Student: The antibody Fv covers a surface of oxidized purine nucleoside triphosphate hydrolase where aromatic and charged side chains sit among several loops. Numbering runs sequentially along each chain shown, not by an antibody scheme.

Target: MKVSTLCFLVKEGQILLAMKKHGFGVGKWNGVGGKVKLGETVETAVLRELKEEIGVDGEEKYLESRGILRFRSENSDLDWNTHVYFLSNWQGEPTESEEMKPQWHDNNQLPFDNMWVDDKHWLPLVLDGQKLDAEFFFDSTGSKIIDMQIKQI

Starting heavy and light chains: VH: QVQLVQSGAEVKKPGASVKVSCKASGYFSSEDSINWMRQAPGQGLEWMGWISVNNGIPTYADKFQGRVTFTLDTSISTAYMELSRLRSDDTAVYYCARESPVRGFLGLIDIWGQGTLVTVSS VL: DVVMTQSPLSLPVTLGQPASISCRSSQSLLDKDGDNLLHWYLQKPGQSPQLLIYEASNRRSGVPDRFSGSGSGTDFTLKISRVEAEDVGVYYCMQDIQDLATFGQGTKLEIK

Modelled complex:
């Protein structure tokens, strides 16, 4: 079981997405996040990733949990739990790094065709104020959703 | 169920080119990468490079730079490897393999084609 | 380039006995997240390679629990607790730390 984080900076009617500039997943817009290191809390990982990837200094007290995404597959060795956060108060301006290109997007015009396949099923719900415990089942290649369960909590 | 099916064995003369195809039974996802390896008779595996389905940009191992070309035809879910100026030491089984990340966290090279024997004889 | 060195290159084993294969890299395979980007493959006679272990110690789904991987940084080990006839083949370690892959030379496991 691997644990990761995903954070979206939010302001009125908009969220910040970042595009990966190189490697696997290049050309996909996503929230800012990454793997939780051994001995690290998820909140510490969120703030570390924000600083590393887009140069933003956040505080734990302003993190708003939006729940957990559970990625499962026919090959259970690829299982992930991803903790989702919104952040509405931070220091610094989101800046392009060597790894990521940040850009503001309107909540009503999200680029789902250039995002991970699951995002269209859960992201609108959390933007509407829900907190989720969601589970997505992928096929043996990890590319296609074959089942999902989304629970509001 | 995704399977990779490669084109049949080929016999070539030195100096010629060969183009090996690798067709997915399903479809390529934009998250996929296609890796190419070869294995000379009685020898180990050698990585030749990969191509990103997302943008069609290849990366070649240094040894093959300038002789190998990777291409895609996503409309028919097929990847190609072309090796030019063939030498007798290019005789090998050539493999394609799919690398598909689960939501961009980890890509695993775990689905391999059956291999294509290319024999270069003078 | 990262050079991968396996030992032994030939490994005759009696059925039911343990086997151990070493893989050493010329550079650390530990990434910034603390993961070792070292993977083990088995190529059975006449077959394409198959993934056994990823990131040094994680068994691929469907791989028997008699297979285990260990190690970190530059030194890695694949162990088979009790060799079975179906385990015959060539074992490769492979690294992909910089999005450029390199295989070890292979270890041929045979039943003696």
């Amino acid at each position: 079981m691997k644990v990761s984080t995903l954070c979206f900076l939010v302001k009125e009617g908009q969220i910040l997405l970042a595009m990966k500039k190189h490697g696997f997943g290049v050309g996909k817009w996503n929230g800012v996040g990454g793997k939780v290191k051994l001995g690290e809390t998820v909140e510490t990982a969120v703030l570390r990733e924000l600083k590393e990837e887009i140069g933003v200094d956040g505080e734990e007290k302003y993190l708003e949990s939006r729940g957990i995404l559970r990625f499962r597959s026919e090959n259970s060795d690829l299982d992930w739990n991803t903790h989702v956060y919104f952040l509405s108060n931070w220091q610094g301006e989101p800046t392009e790094s060597e790894e990521m290109k940040p850009q503001w997007h309107d909540n009503n015009q999200l680029p789902f065709d250039n995002m991970w396949v699951d995002d269209k099923h859960w992201l609108p719900l959390v933007l509407d104020g829900q907190k989720l415990d969601a589970e997505f089942f992928f096929d043996s290649t990890g590319s296609k959703i074959i089942d999902m369960q989304i629970k509001q909590i | 169920q995704v399977q990779l099916v490669q084109s049949g064995a080929e016999v070539k003369k030195p100096g010629a080119s060969v183009k090996v195809s690798c067709k997915a039974s399903g479809y390529f996802s934009s998250e996929d990468s296609i890796n190419w390896m070869r294995q000379a008779p009685g020898q180990g595996l050698e990585w030749m490079g990969w191509i990103s389905v997302n943008n069609g940009i290849p990366t070649y191992a240094d040894k093959f730079q300038g002789r190998v070309t990777f291409t895609l035809d996503t409309s028919i879910s097929t990847a190609y490897m072309e090796l030019s100026r063939l030498r007798s030491d290019d005789t090998a089984v050539y493999y394609c393999a799919r690398e598909s990340p689960v939501r961009g966290f980890l890509g695993l090279i775990d689905i391999w084609g059956q291999g294509t024997l290319v024999t270069v004889s003078s | 380039d990262v050079v991968m060195t396996q030992s032994p290159l030939s490994l005759p084993v009696t059925l039911g006995q343990p086997a151990s294969i070493s893989c050493r890299s010329s550079q650390s395979l530990l990434d910034k997240d603390g993961d070792n980007l070292l993977h083990w493959y088995l190529q059975k006679p006449g077959q394409s390679p198959q993934l056994l272990i990823y990131e040094a110690s994680n068994r691929r789904s469907g791989v028997p629990d008699r297979f285990s991987g260990s190690g970190s940084g530059t030194d890695f080990t694949l162990k088979i607790s009790r060799v079975e006839a179906e385990d015959v083949g060539v074992y490769y370690c492979m690294q992909d730390i910089q999005d450029l892959a390199t295989f070890g030379q292979g270890t041929k496991l045979e039943i003696k």

Tutor: These structures and outcomes are all computed predictions, with no binding measured. At the start, CDR-H3 places heavy R103 against the target's D118 and D119 and heavy F105 against its W80, while the light chain meets its K35 and D77.

Student: Light D33, in CDR-L1, rests against the target's K35, near its E49. How does the mutant with D to Y at position 33 bind, compared with the start?

Tutor: It is predicted to bind more tightly, and becomes the best design so far. The tyrosine lies against the target's K35 and K37. Removing a negative charge near E49 probably helps, as may the ring's broad contact with the lysines.

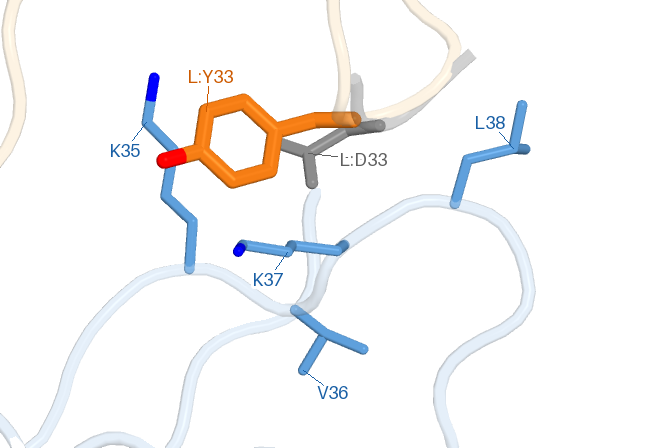
Light D to Y at position 33 near target K35 and K37, with the old binder laid onto the new pose, the old side chain gray, the new one orange and target residues blue. The close-ups each come from a single predicted structure, whose polar contacts are dashed; the text follows the consensus of the predictions, so the two can differ.

Student: Light R59, in CDR-L2, only grazes the target's D77. Is R to H at position 59 an upgrade?

Tutor: More of a sidegrade in the predictions, so arginine stays. Histidine also just brushes D77, which suggests that neither contributes much.

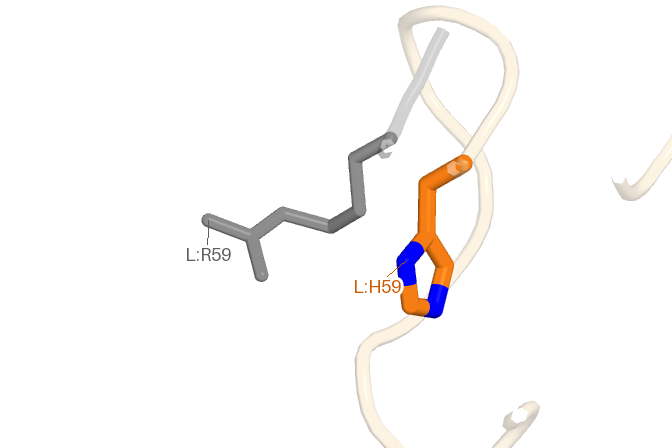
Light R to H at position 59, with no target residue close enough to draw.

Student: Heavy S100, in CDR-H3, has no stable target contact in the best design so far. Does S to V at position 100 compromise recognition?

Tutor: No, predicted recognition improves greatly, and the edit is kept. Valine settles against the target's T141 and the pose shifts, adding hydrogen bonds from heavy S30 to target K28 and from heavy E31 to the backbone of target V117. A compact, nonpolar branch seems to seat the loop better.

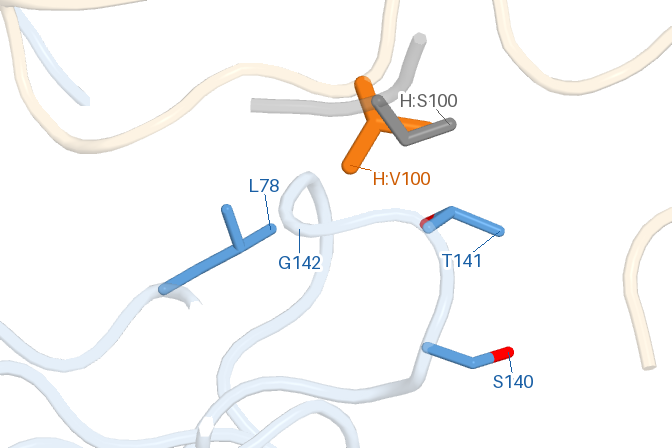
Heavy S to V at position 100, with target L78, S140, T141 and G142.

Student: Heavy D32, in CDR-H1, hydrogen-bonds to the target's S143. After D to E at position 32, does binding go down?

Tutor: Yes, computed binding goes down, so aspartate stays. Glutamate merely skims the target's T141 and S143, and heavy V102 loses contact with target L78 and W80. The charge is unchanged, so the extra length probably spoils the hydrogen bond's geometry.

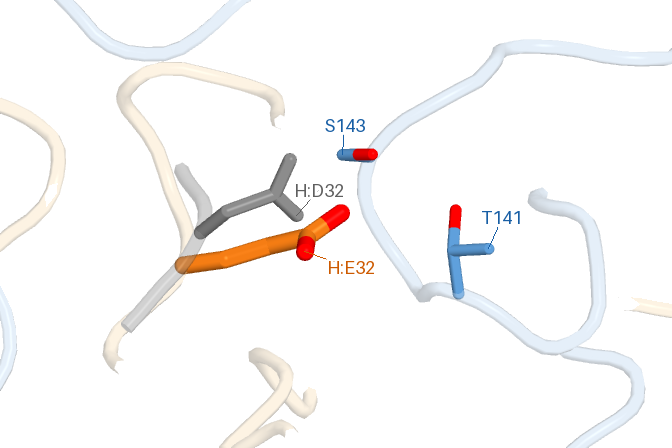
Heavy D to E at position 32, with target T141 and S143.

Student: Heavy V100 sits against the target's T141. Say we make V to H at position 100. Gain, loss or no real change?

Tutor: A large predicted loss, and valine remains. Histidine contacts the target's S140 instead, hydrogen-bonding to its backbone, while heavy D32 loses its bond to target S143. The larger, polar ring may unsettle its neighbours, costing more than the new bond repays.

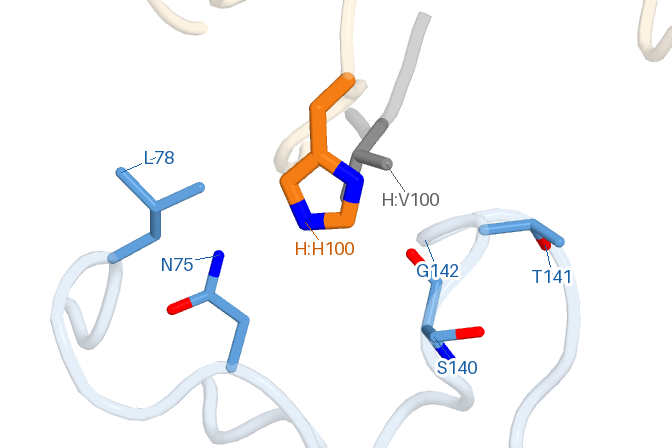
Heavy V to H at position 100, with target L78, S140 and T141.

Student: Heavy W50, in CDR-H2, covers the target's G23 and V26. How does the mutant with W to L at position 50 bind?

Tutor: It is expected to bind far more weakly than the best design so far, and is dropped. Leucine reaches G23 alone, and heavy N54 loses its hydrogen bond to the backbone of target V26. Spanning this loop apparently takes more surface than leucine offers.

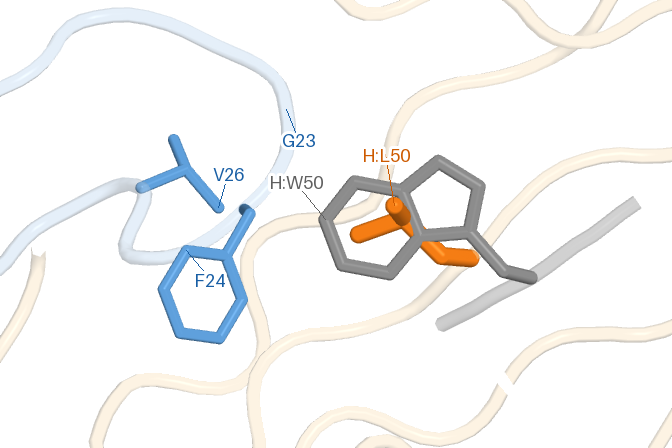
Heavy W to L at position 50, with target G23, F24 and V26.

Student: Light Y33 now touches the target's G34, K35, K37 and E49, and hydrogen-bonds to E49. Is Y to W at position 33 an upgrade?

Tutor: No, it is modelled as a steep downgrade, so tyrosine stays. Tryptophan still bonds to E49 but lies snugly only against K35. Its bulkier rings probably fit this patch less well.

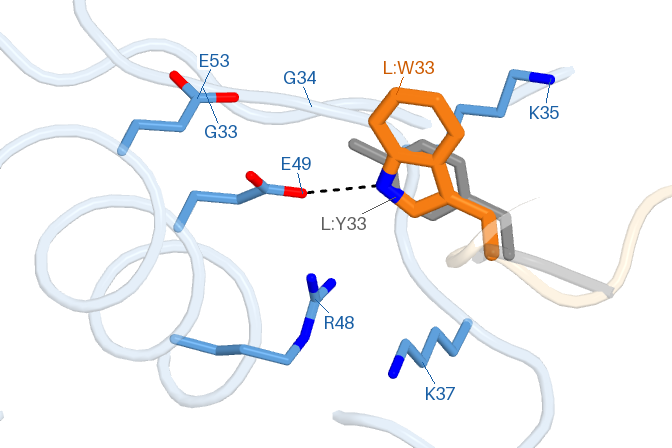
Light Y to W at position 33, with target G34, K35, K37 and E49.

Student: In CDR-L2, light R60 and S61 both touch the target's N75. R60 forms a salt bridge with its D77, and the S61 backbone hydrogen-bonds to that aspartate. Do R to Y at position 60 and S to H at position 61 together compromise recognition?

Tutor: Yes, predicted recognition is badly compromised, and neither is kept. Histidine contacts N75, tyrosine hardly reaches it, both links to D77 vanish and the pose shifts. Losing those links is a plausible cause, though the blame cannot be divided between the edits.

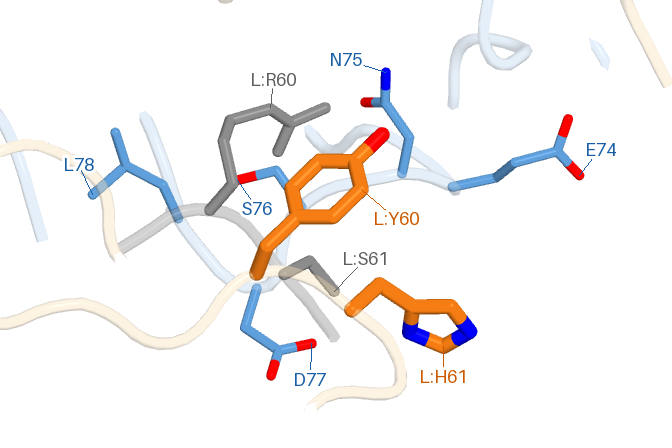
Light R to Y at position 60 and S to H at position 61, with target N75, S76 and D77.

Student: Heavy N55, in CDR-H2, lightly brushes the target's V26 and G27. After N to G at position 55, does binding fall?

Tutor: Yes, predicted binding falls sharply, so asparagine stays. Glycine makes no lasting contact, and light K32 loses a salt bridge with target E49. The local contacts don't explain so large a drop, though glycine may loosen the loop.

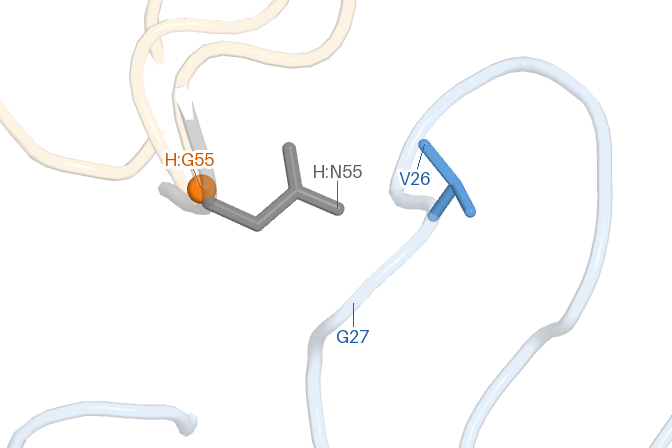
Heavy N to G at position 55, with target V26 and G27.

Student: Heavy N54, also in CDR-H2, hydrogen-bonds to the target's backbone at V26 and G27, and heavy V100 touches its T141. Take N to H at position 54 with V to S at position 100. Gain, loss or no real change?

Tutor: A large computed loss, and both are discarded. Histidine touches V26 and keeps that bond but not the one to G27, while serine scarcely meets target S140 and T141. Serine has already fared much worse than valine here, so the histidine's own effect is unclear.

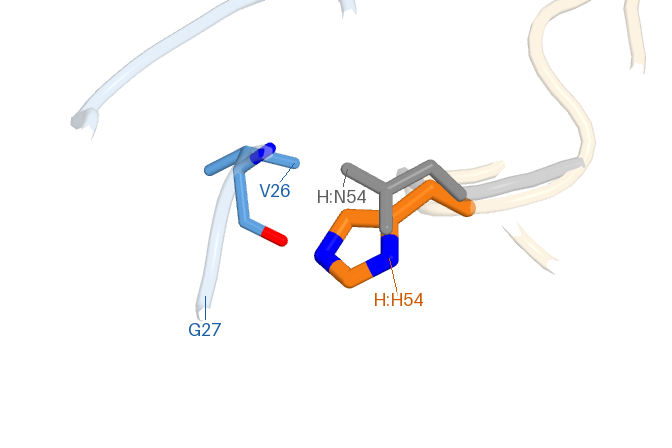
Heavy N to H at position 54, with target V26 and G27 and the old binder laid onto the new pose.

Student: Light S61 touches the target's N75 and bonds through its backbone to target D77. How does the mutant with S to R at position 61 bind?

Tutor: Far more weakly than the best design so far, by prediction, so serine stays. Arginine keeps the D77 bond and adds bonds to the target's backbone at S73 and E74. However, the pose shifts, and heavy S30 and E31 lose their bonds to target K28 and V117. That also happens in the mutant with histidine here, suggesting that bulk at this position displaces the Fv.

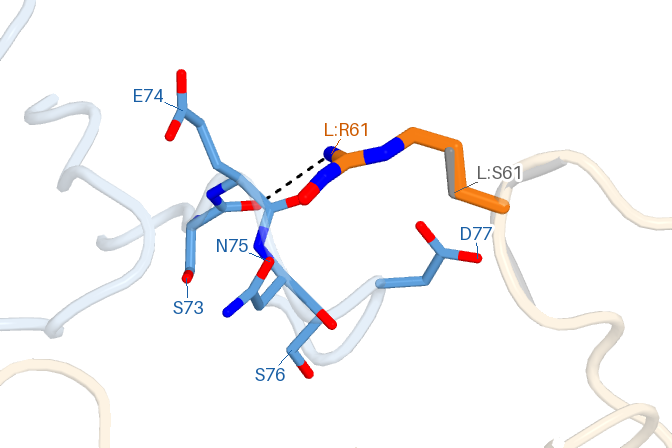
Light S to R at position 61, with target S73, E74, N75 and D77 and the old binder laid onto the new pose.

Student: Heavy P101, in CDR-H3, touches the target's F24 and G142, while light Y33 lies along its G34, K35 and K37 and bonds to its E49. Is heavy P to S at position 101 with light Y to H at position 33 an upgrade?

Tutor: No, a predicted downgrade, and neither carries forward. Serine retains the F24 contact and gains a backbone-to-backbone hydrogen bond with target T141. Histidine only grazes K35, K37 and E49, and light K32 loses salt bridges with target E49 and E52. The light chain's losses may dominate, but neither edit is tested alone.

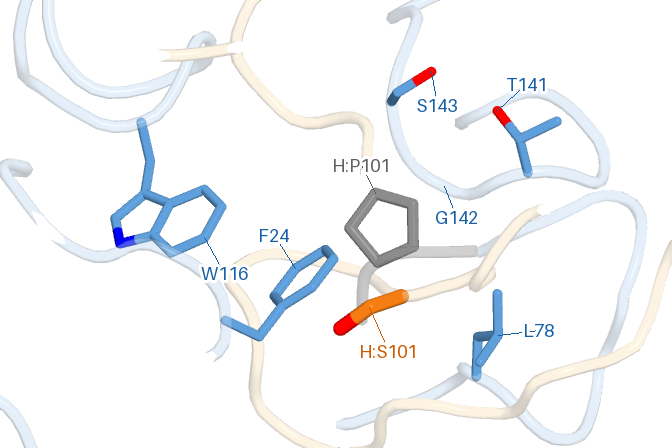
Heavy P to S at position 101, with target F24, T141 and G142.

Student: Heavy P101 still meets the target's F24 and G142. Heavy R103 lies against its F71 and W116 and forms salt bridges with its D118 and D119. Do P to G at position 101 and R to K at position 103 compromise recognition?

Tutor: No, modelled recognition improves, and both are kept. Lysine preserves arginine's contacts, and the glycine backbone bonds to that of target T141. Heavy V100 gains contact with target L78 and heavy V102 with F71, although heavy D32 loses its bond to target S143. The loop may settle more favorably, but neither edit can take sole credit.

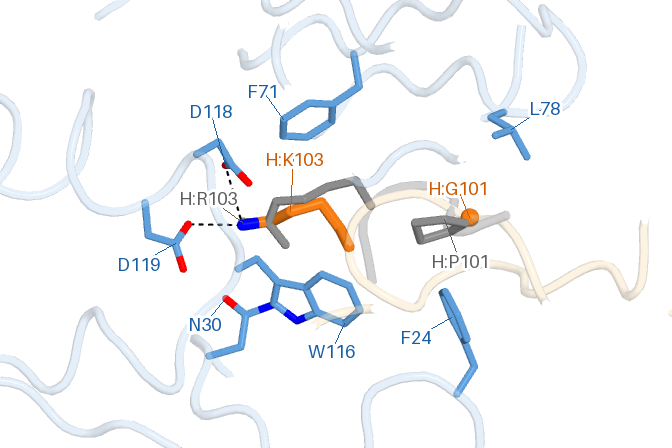
Heavy P to G at position 101 and R to K at position 103, with target F24, F71, W116, D118 and D119.

Student: Heavy G107, in CDR-H3, just skims the target's F24. After G to S at position 107, does binding go down?

Tutor: No, predicted binding stays about level, and glycine is retained. Serine sits more firmly against F24, but light K32 loses a salt bridge with target E99, so the gains and losses may cancel.

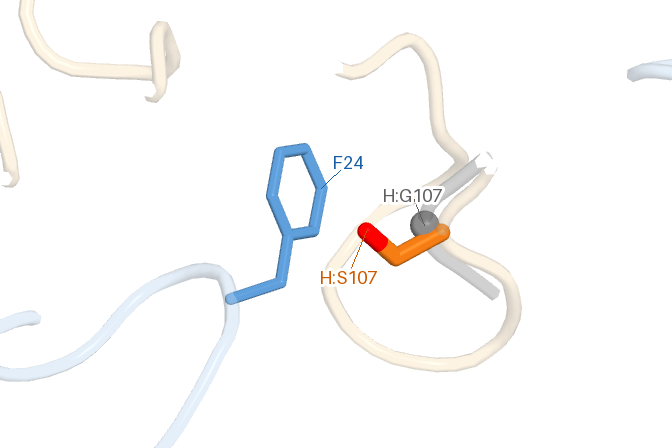
Heavy G to S at position 107, with target F24.

Student: Which design is best overall?

Tutor: The one combining light D to Y at position 33 with heavy S to V at position 100, P to G at position 101 and R to K at position 103. It is predicted to bind far better than the start, with a confidently modelled interface.

Its sequences: VH: QVQLVQSGAEVKKPGASVKVSCKASGYFSSEDSINWMRQAPGQGLEWMGWISVNNGIPTYADKFQGRVTFTLDTSISTAYMELSRLRSDDTAVYYCAREVGVKGFLGLIDIWGQGTLVTVSS VL: DVVMTQSPLSLPVTLGQPASISCRSSQSLLDKYGDNLLHWYLQKPGQSPQLLIYEASNRRSGVPDRFSGSGSGTDFTLKISRVEAEDVGVYYCMQDIQDLATFGQGTKLEIK

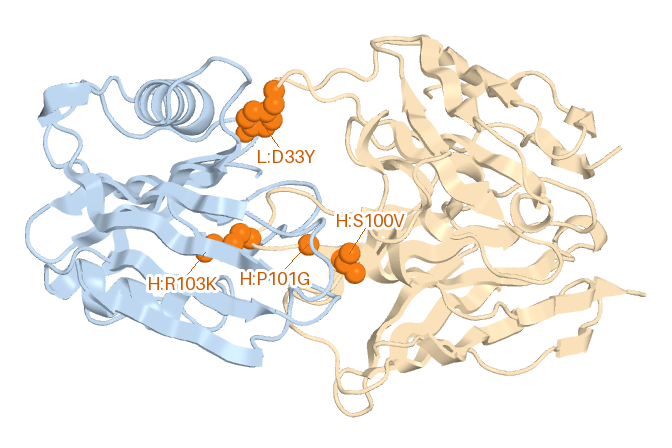
The whole final complex, with the target pale blue, the binder pale orange and side chains that differ from the start as orange spheres.

Student: What does this target want from a binder?

Tutor: In the heavy chain, the predictions favor compact, nonpolar V100 against the target's T141, and G101 paired with K103, whose positive charge meets the target's D118 and D119. Aromatic F105 rests against target W80, though no mutant tests it. Broad W50 suits the target's G23 and V26, and D32 and N55 are preferred over the replacements tried.

In the light chain, they favor tyrosine at position 33, beside the target's K35, K37 and E49, over an acid or a larger ring, and small S61 beside its D77. They argue against bulk at heavy 100 or light 61, where new hydrogen bonds come with lost contacts elsewhere.